# Nanobody mutations against a Burkholderia cepacia phage tail assembly chaperone

Target, the phage tail assembly chaperone: MQNFMTLEQLLFILEREYPNLVAGRDYMLARRMDSEAKAVEHARIKEWPSGLPIPDQEWILGRASFYRDEMSAAPVKAYRDQMLTATDWTQGRDVPPALAEQYASYRQALRDVPQQSGWPLDVQWPSPPPGAGLPTPPIVVDVGAFEPAPAAPAPEHDATMPPKPTMPPDPVPLVYPLTPIPEPVTPRMIDPSESPADVEVNL

Starting nanobody, numbered sequentially rather than by an antibody scheme: QVQLQESGGGLVQAGGSLRLSCVASGRTISNFLMVWFRQAPGKERKFVAAILRKLTKYAESVKGRFTISRDNAKNTVHLQMNSLKPEDTAVYYCHSSGFSGYGDYWGKGTQVTVSS

The predicted pose of the binder on its target:
Amino acid sequence: MQNFMTLEQLLFILEREYPNLVAGRDYMLARRMDSEAKAVEHARIKEWPSGLPIPDQEWILGRASFYRDEMSAAPVKAYRDQMLTATDWTQGRDVPPALAEQYASYRQALRDVPQQSGWPLDVQWPSPPPGAGLPTPPIVVDVGAFEPAPAAPAPEHDATMPPKPTMPPDPVPLVYPLTPIPEPVTPRMIDPSESPADVEVNL
Amino acid sequence: QVQLQESGGGLVQAGGSLRLSCVASGRTISNFLMVWFRQAPGKERKFVAAILRKLTKYAESVKGRFTISRDNAKNTVHLQMNSLKPEDTAVYYCHSSGFSGYGDYWGKGTQVTVSS
């Protein structure tokens, strides 16, 4: 029953808290998963602009609680909006009236979905006309409470430098790393229970 | 119930191209990380490509040759595979992760075979 923050949830939070930063350009996120592609830790910030204090994981988890309802509703709202867009063609001038009327009823029911008392977590979706070929509705899951942050050592320095990344200059993407990096250290022992040899997705 | 269904695999000569599709039901893919993995016979499953929003990531071995993309109206993720090589031969799996306890989802896989 471990509820780890996902990459999409972390990105959701950072886009709102740091609207002037761009993921993939100014920062990079990562999530480690086990050999079955299941998460084994919260998604984390892997790279962050130097000179800007990196938000710690406990603060991020608190913001996730703040955004919980909005994060839970986002896929539901996206589906509704996407189904309206995907059926816009049925209301065009050249569409046979009987076909247009079938879809008009479906589309009106979609517009009415946010008025349901169960919105957004318990939605009764209208059925599209037979043969429409539209994707099935999302299963909505409440985000729930997250696991506590593990005791990661916070790298505590240093903010010497300008915080805002108004200028993005990495002109050159350092390959720097390297030389491979052997990890830095934090002494983590390779304990089978702690770190399976798993995939890490970095975005 | 979230389900993922891959299609588009097949046999192709080296240098050729294939386009895989993964259709999702029960989940609106525009809001979730979607990942392609592949598994060659006798080997570990390996990451190929991922997409979240406009961000993409590719395994080094496929960068420049494969392109991941998404069609939100059809709730489908695609993998365009160009300049295929025999070492790309594998079963390709679509994956969508959930949070712990609420389901990671895998497709059944589609076979890609690249003959020399």
């Amino acid at each position: 029953m471990q509820n780890f923050m996902t990459l999409e949830q972390l990105l959701f939070i950072l886009e709102r808290e740091y609207p002037n930063l761009v993921a993939g350009r100014d920062y990079m996120l990562a999530r480690r998963m086990d050999s079955e592609a299941k998460a084994v830790e919260h998604a984390r910030i892997k790279e962050w602009p130097s000179g800007l204090p990196i938000p710690d994981q406990e603060w991020i988890l608190g913001r996730a609680s703040f955004y919980r309802d909005e994060m839970s509703a986002a896929p539901v709202k996206a589906y509704r909006d996407q189904m309206l867009t995907a059926t816009d063609w049925t209301q065009g001038r050249d569409v046979p009236p009987a076909l247009a009327e079938q879809y008009a009823s479906y589309r009106q029911a979609l517009r009415d979905v946010p008025q349901q008392s169960g919105w957004p977590l318990d939605v009764q979706w209208p059925s599209p006309p037979p043969g429409a070929g539209l994707p099935t509705p999302p299963i909505v899951v409440d985000v729930g409470a997250f696991e506590p942050a593990p005791a990661a050592p916070a790298p505590e320095h240093d903010a010497t430098m300008p915080p805002k990344p108004t200028m993005p200059p990495d002109p050159v993407p350092l390959v720097y790393p390297l030389t491979p990096i052997p990890e830095p250290v934090t002494p983590r022992m390779i304990d089978p229970s702690e770190s399976p040899a798993d995939v890490e997705v970095n975005l | 119930q979230v389900q993922l269904q891959e299609s588009g695999g097949g046999l192709v000569q080296a240098g050729g191209s294939l386009r895989l599709s993964c259709v999702a039901s029960g989940r609106t893919i525009s809001n979730f990380l979607m990942v392609w993995f592949r598994q060659a016979p006798g080997k570990e499953r390996k990451f190929v490509a991922a997409i979240l929003r406009k961000l993409t990531k590719y395994a080094e071995s496929v960068k420049g040759r494969f392109t991941i993309s998404r069609d939100n109206a059809k709730n489908t993720v695609h993998l365009q595979m160009n300049s295929l090589k025999p070492e790309d031969t594998a079963v390709y799996y679509c994956h969508s992760s959930g949070f712990s306890g609420y389901g990671d989802y895998w497709g059944k896989g589609t076979q890609v075979t690249v003959s020399s």

All structures and binding effects here, however plausible, were computed and not measured.

## G26S

With G26S in place, the target was predicted to be engaged less well than by the baseline, here the starting nanobody. In CDR1, Gly26 had formed backbone hydrogen bonds with Thr136 and Ile139 in a target loop. Serine kept the Thr136 bond and added bonds to that residue and the Pro137 backbone, but lost the Ile139 pairing. Extra hydrogen bonds did not guarantee a gain.

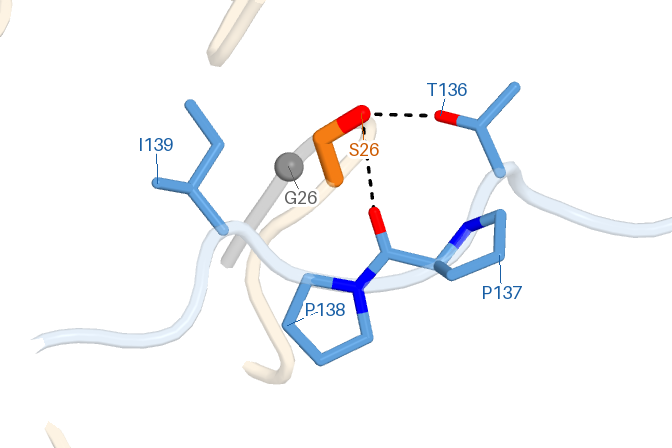
G26S beside target Thr136, Pro137 and Ile139, with the old side chain gray, the new one orange and target residues blue. The close-ups each come from a single predicted structure, whose polar contacts are dashed; some don't hold up in repeat predictions, and the text doesn't count them.

## G26W

Benchmarked against the baseline, G26W ranked lower for predicted binding. Tryptophan lost both of glycine's backbone bonds and rested against target Pro135. The pose shifted, and new contacts elsewhere came with losses in CDR1, including the bond from binder Ser30 to target Gln82.

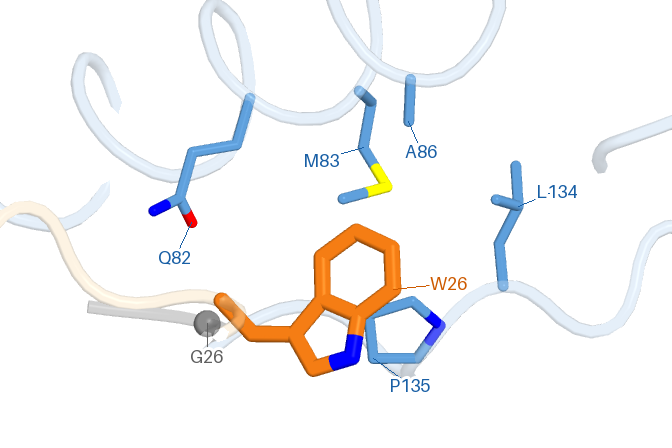
G26W near target Leu134 and Pro135, with the old binder overlaid on the new pose.

## F99Y

The F99Y variant showed better predicted binding and became the baseline. In CDR3, Phe99 had touched target Val141 and Val143, whereas tyrosine lay against the helical residues Gln9 and Pro75. Its hydroxyl may have suited this more polar setting, although no hydrogen bond was identified.

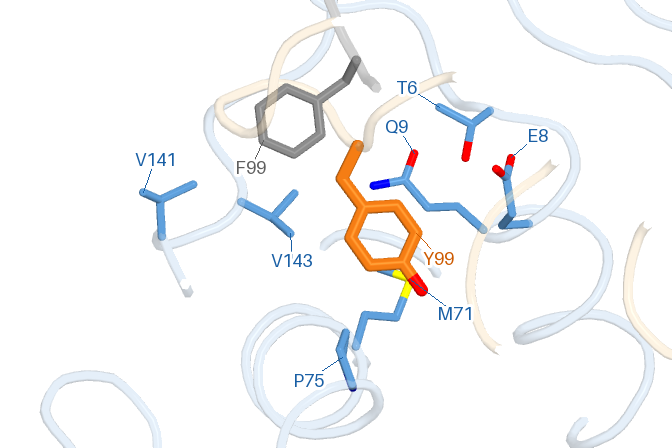
F99Y with target Gln9, Pro75, Val141 and Val143.

## Y102W

The computed verdict on Y102W was that it destabilized binding. Tyr102 in CDR3 had contacted target Val140 and Val141. Tryptophan kept only Val141 and the pose shifted, suggesting that the larger ring fitted less well, even though binder Phe32 gained contact with target Glu8.

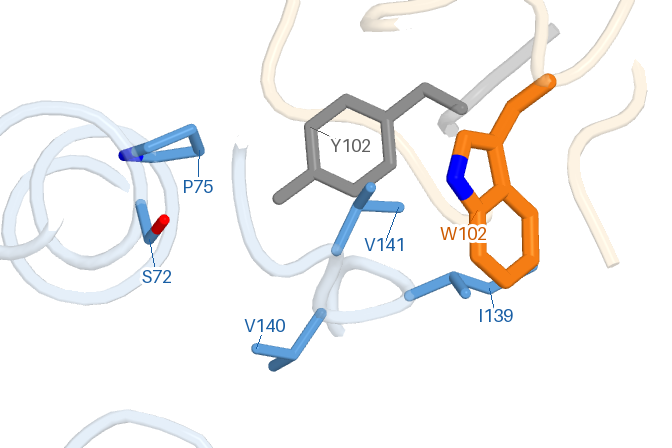
Y102W beside target Val140 and Val141.

## F32Y

Predictions placed F32Y about level with the baseline, and it was not kept. Either ring at this CDR1 position leaned on target Pro75. The pose shifted and binder Tyr99 reached target Val141, but the added hydroxyl found no evident partner.

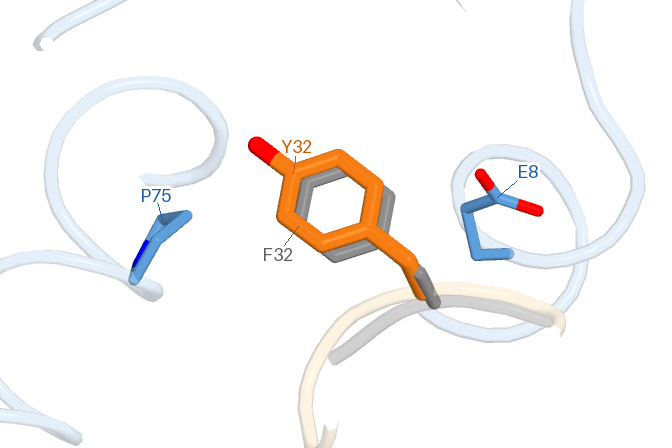
F32Y with target Glu8 and Pro75.

## R53L

With R53L in place, modelled binding was far weaker than the baseline's. Arg53 in CDR2 had lain against target Leu11 and formed a salt bridge with Glu15 on the same helix. The variant could not be placed reliably, but leucine carries no charge, so losing the salt bridge was a likely cause.

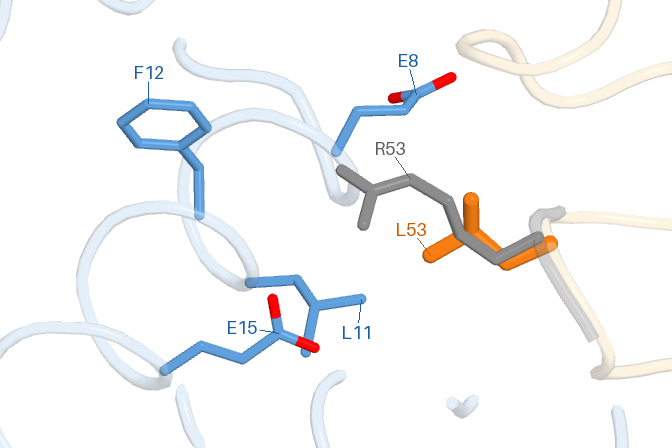
R53L near target Leu11 and Glu15.

## T28E

T28E ranked below the baseline for predicted binding. Thr28 in CDR1 had hydrogen-bonded to the backbone of target Pro75 while nestling against Pro75, Ala78 and Tyr79. The longer glutamate kept Ala78 and Tyr79, reached Pro138 and bonded to Gln82. However, it left Pro75, as did binder Asn31, and the new contacts apparently did not compensate.

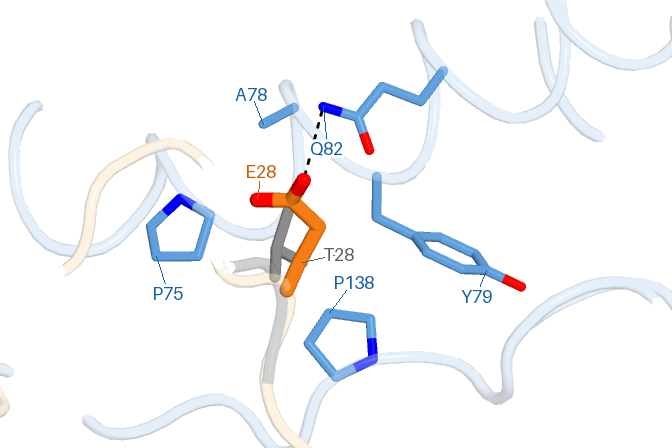
T28E among target Pro75, Ala78, Tyr79, Gln82 and Pro138.

## L52Y

The L52Y variant showed much poorer predicted binding. Leu52 in CDR2 had sat among target Leu7, Glu8, Leu11 and Leu203, a largely hydrophobic patch. No dependable binding mode emerged with tyrosine, whose long, rigid ring may not have fitted a space suited to leucine.

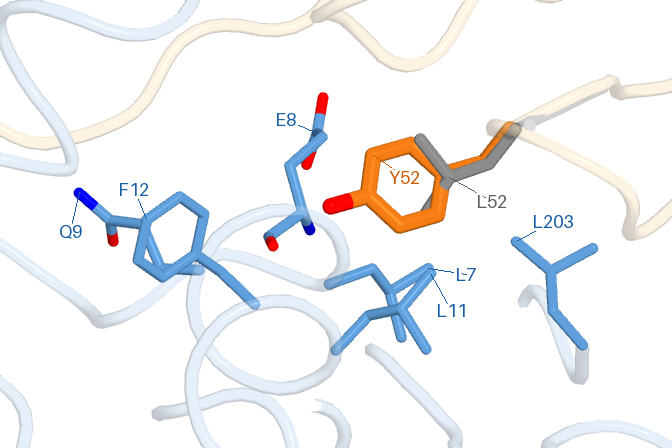
L52Y overlaid on the earlier design's pose, with target Leu7, Glu8, Leu11 and Leu203.

## D104W

The D104W mutation was computed to destabilize binding. Asp104 in CDR3 had only grazed target Ala37 and Lys38. Tryptophan settled against Lys38, and binder Phe32 gained target Glu8, so the contacts did not explain the decline. Removing a negative charge near the lysine may have contributed.

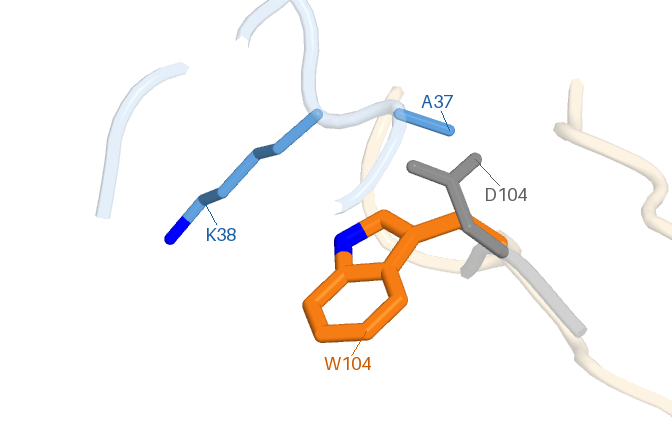
D104W beside target Ala37 and Lys38.

## G26E

G26E fell below the baseline in predicted binding. Glutamate preserved both backbone bonds, to target Thr136 and Ile139, and added side-chain contact with Ile139. Broken bonds therefore could not explain every decline at this position. Since serine, tryptophan and glutamate all fared worse, CDR1 may have needed glycine's small size or backbone freedom.

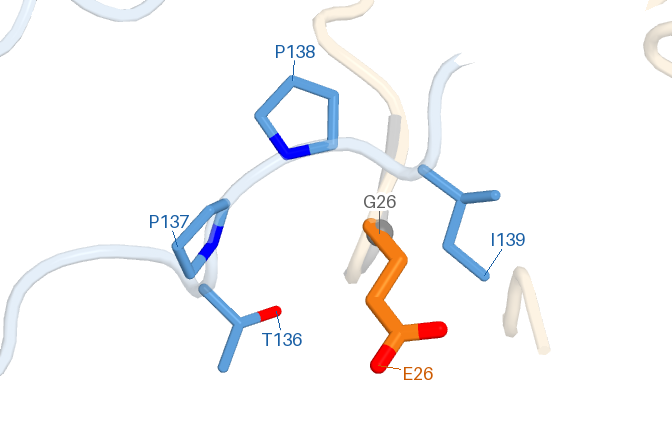
G26E along the target loop from Thr136 to Ile139.

## S100W

With S100W in place, the target was predicted to be engaged better, and this variant, which retained F99Y, became the baseline. Ser100 in CDR3 had touched target Asn3. Tryptophan instead reached Gln9, Ala64, Arg68, Met71 and Phe146, probably burying surface that serine was too small to cover. The pose also shifted, bringing binder Tyr99 against target Met71 and letting binder Tyr102 hydrogen-bond to the backbone of target Ser72.

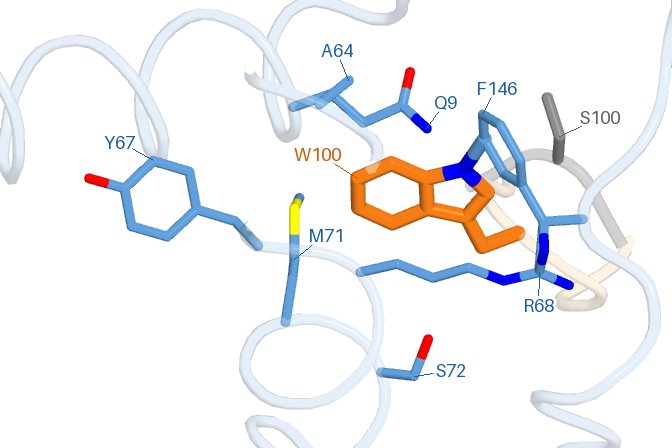
S100W among target Gln9, Ala64, Arg68, Met71 and Phe146.

## S97D

Compared with the baseline, S97D ranked about equally for predicted binding and was not adopted. Ser97 in CDR3 had hydrogen-bonded to Arg31 on a target strand. Aspartate turned this into a salt bridge but brought its negative charge close to target Glu8, and the effects may have cancelled. The pose also shifted, and binder Trp100 lost target Met71.

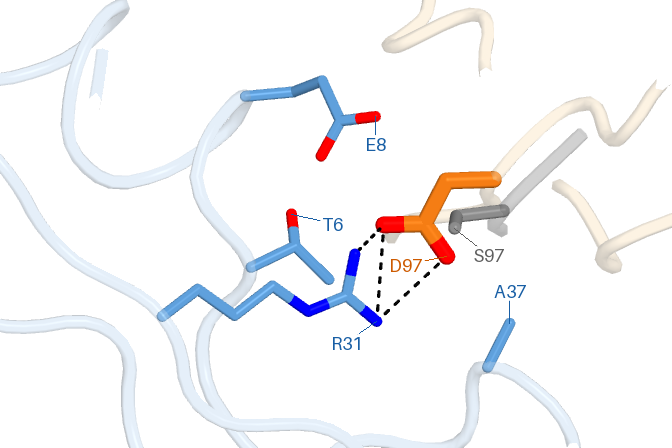
S97D with target Glu8 and Arg31.

## T28I

The T28I variant showed poorer predicted binding. Isoleucine, branched like threonine but lacking its hydroxyl, kept target Ala78 and Tyr79 yet neither touched nor bonded to Pro75. Binder Trp100 also lost target Met71. Hydrophobic contact alone seemed insufficient here.

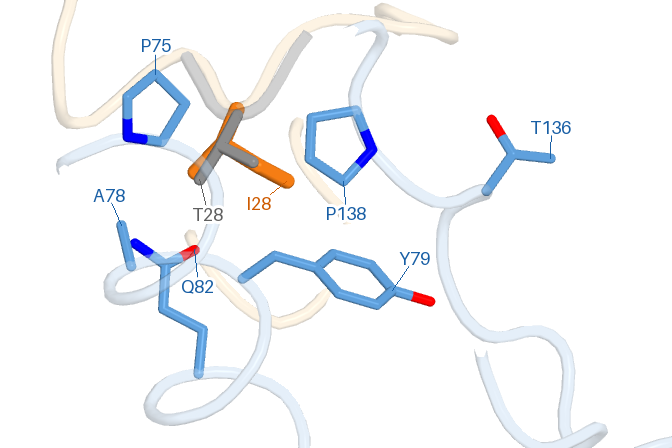
T28I beside target Pro75, Ala78 and Tyr79.

## Y99W

The prediction for Y99W was destabilized binding. In the baseline, Tyr99 now contacted target Thr6, Glu8, Gln9 and Met71. Tryptophan exchanged Met71 for Pro75, and in the shifted pose binder Tyr102 lost target Pro75 while binder Trp100 gained target Val143. The bulkier ring may have unsettled its CDR3 neighbors.

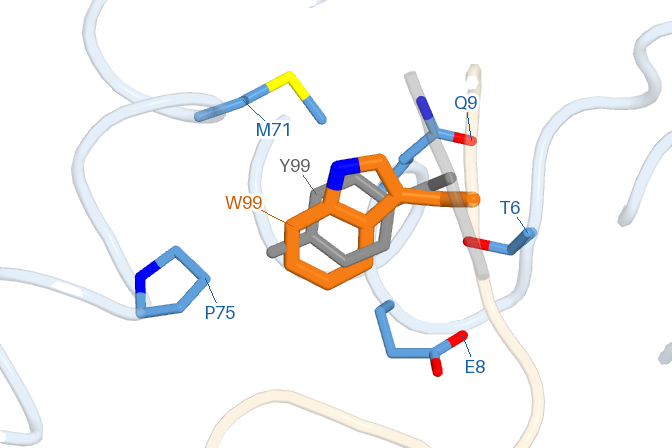
Y99W among target Thr6, Glu8, Gln9, Met71 and Pro75.

## T28S

Modelling placed T28S far below the baseline for binding. Serine retained a hydroxyl but bonded to target Gln82 instead of the Pro75 backbone, and kept only Tyr79 of threonine's partners. The pose shifted, and despite some new contacts, binder Ser30 lost target Gln82 and binder Asn31 lost target Pro75. Threonine's methyl group may have both filled space and aimed the hydroxyl.

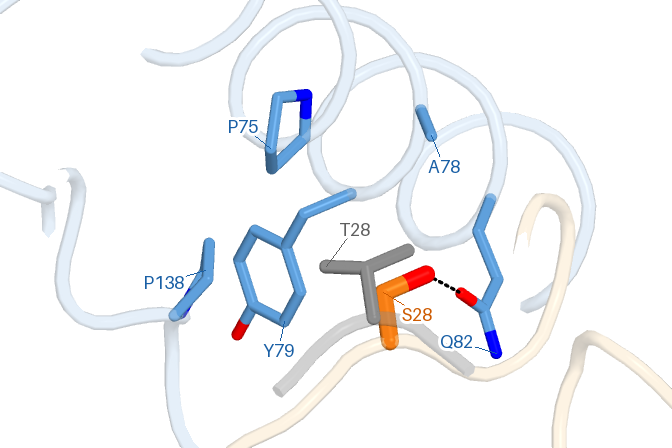
T28S with target Pro75, Ala78, Tyr79 and Gln82.

## L52G

With L52G in place, predicted engagement was far worse than the baseline's, and the complex could not be modelled with confidence. Glycine removed the side chain that had met target Leu7, Glu8, Leu11 and Leu203. Together with L52Y, this suggested that the patch needed filling by a hydrophobic group of matching size.

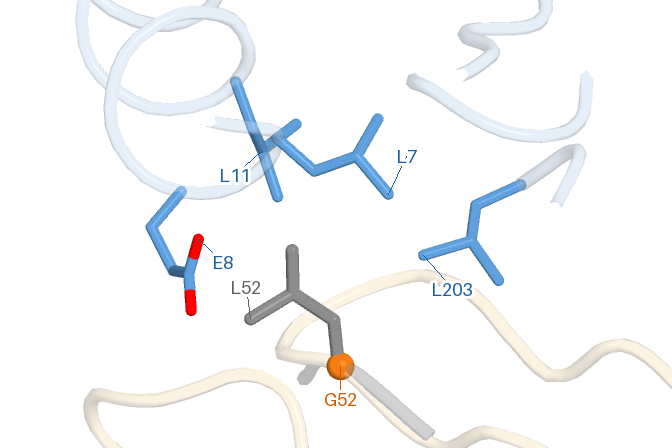
L52G overlaid on the earlier design's pose, with target Leu7, Glu8, Leu11 and Leu203.

## T28Y

Set against the baseline, T28Y ranked much lower for predicted binding. Tyrosine gave up all of threonine's partners for target Gln82 and Pro135, and the pose shifted, bringing the binder against target Tyr176, Leu178 and Ile181. Every replacement of Thr28 had lost the bond to target Pro75, suggesting that it depended on threonine's shape as well as its hydroxyl.

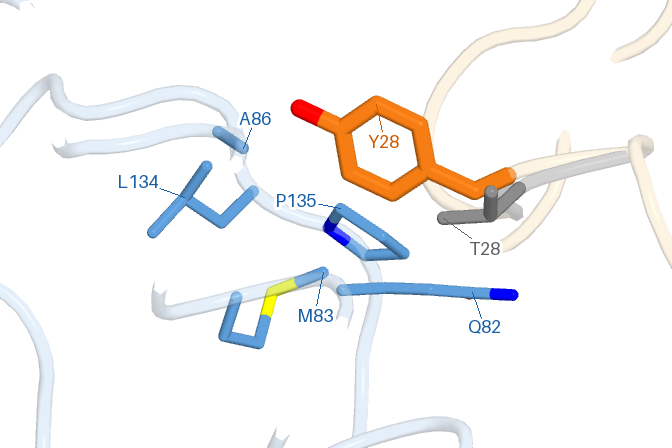
T28Y near target Gln82 and Pro135, with the old binder overlaid on the new pose.

## S97R

The S97R variant showed far poorer predicted binding and gave no trustworthy model of the complex. A long, positive side chain replaced the serine that had bonded to target Arg31. Charge repulsion and crowding were plausible causes, consistent with the tolerance of the small, negative aspartate.

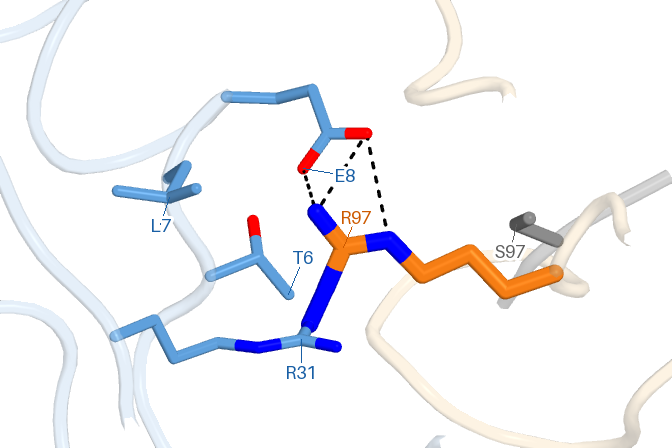
S97R near target Glu8 and Arg31.

## The final design and the target's preferences

The best design overall was F99Y/S100W, with a confidently modelled interface and far better predicted binding than the starting nanobody.

Final sequence: QVQLQESGGGLVQAGGSLRLSCVASGRTISNFLMVWFRQAPGKERKFVAAILRKLTKYAESVKGRFTISRDNAKNTVHLQMNSLKPEDTAVYYCHSSGYWGYGDYWGKGTQVTVSS

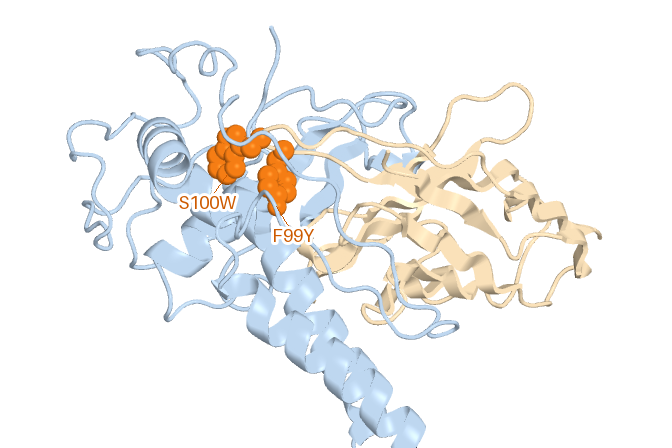
The whole final complex, with the target pale blue, the binder pale orange and the mutated side chains as orange spheres.

In CDR1, the predictions favored Gly26, pairing through its backbone with target Thr136 and Ile139, and Thr28, bonding to target Pro75. Either phenylalanine or tyrosine served at binder position 32. In CDR2, they favored the medium-sized, hydrophobic Leu52 against target Leu7, Leu11 and Leu203, and the positive Arg53 opposite target Glu15.

In CDR3, they favored a small polar or acidic residue at position 97 facing target Arg31, tyrosine at 99 beside target Gln9, and a large aromatic at 100 against target Ala64, Arg68, Met71 and Phe146. Binder Tyr102 and Asp104 were worth retaining, the latter forming a salt bridge with target Lys38 in the final model.

The predictions argued against replacing binder Gly26 or Thr28, making Leu52 much larger or smaller, removing the charge of Arg53, or placing arginine at 97. Added bulk helped at binder position 100, where there was apparently surface to cover, but tryptophan was disfavored at 26, 99, 102 and 104.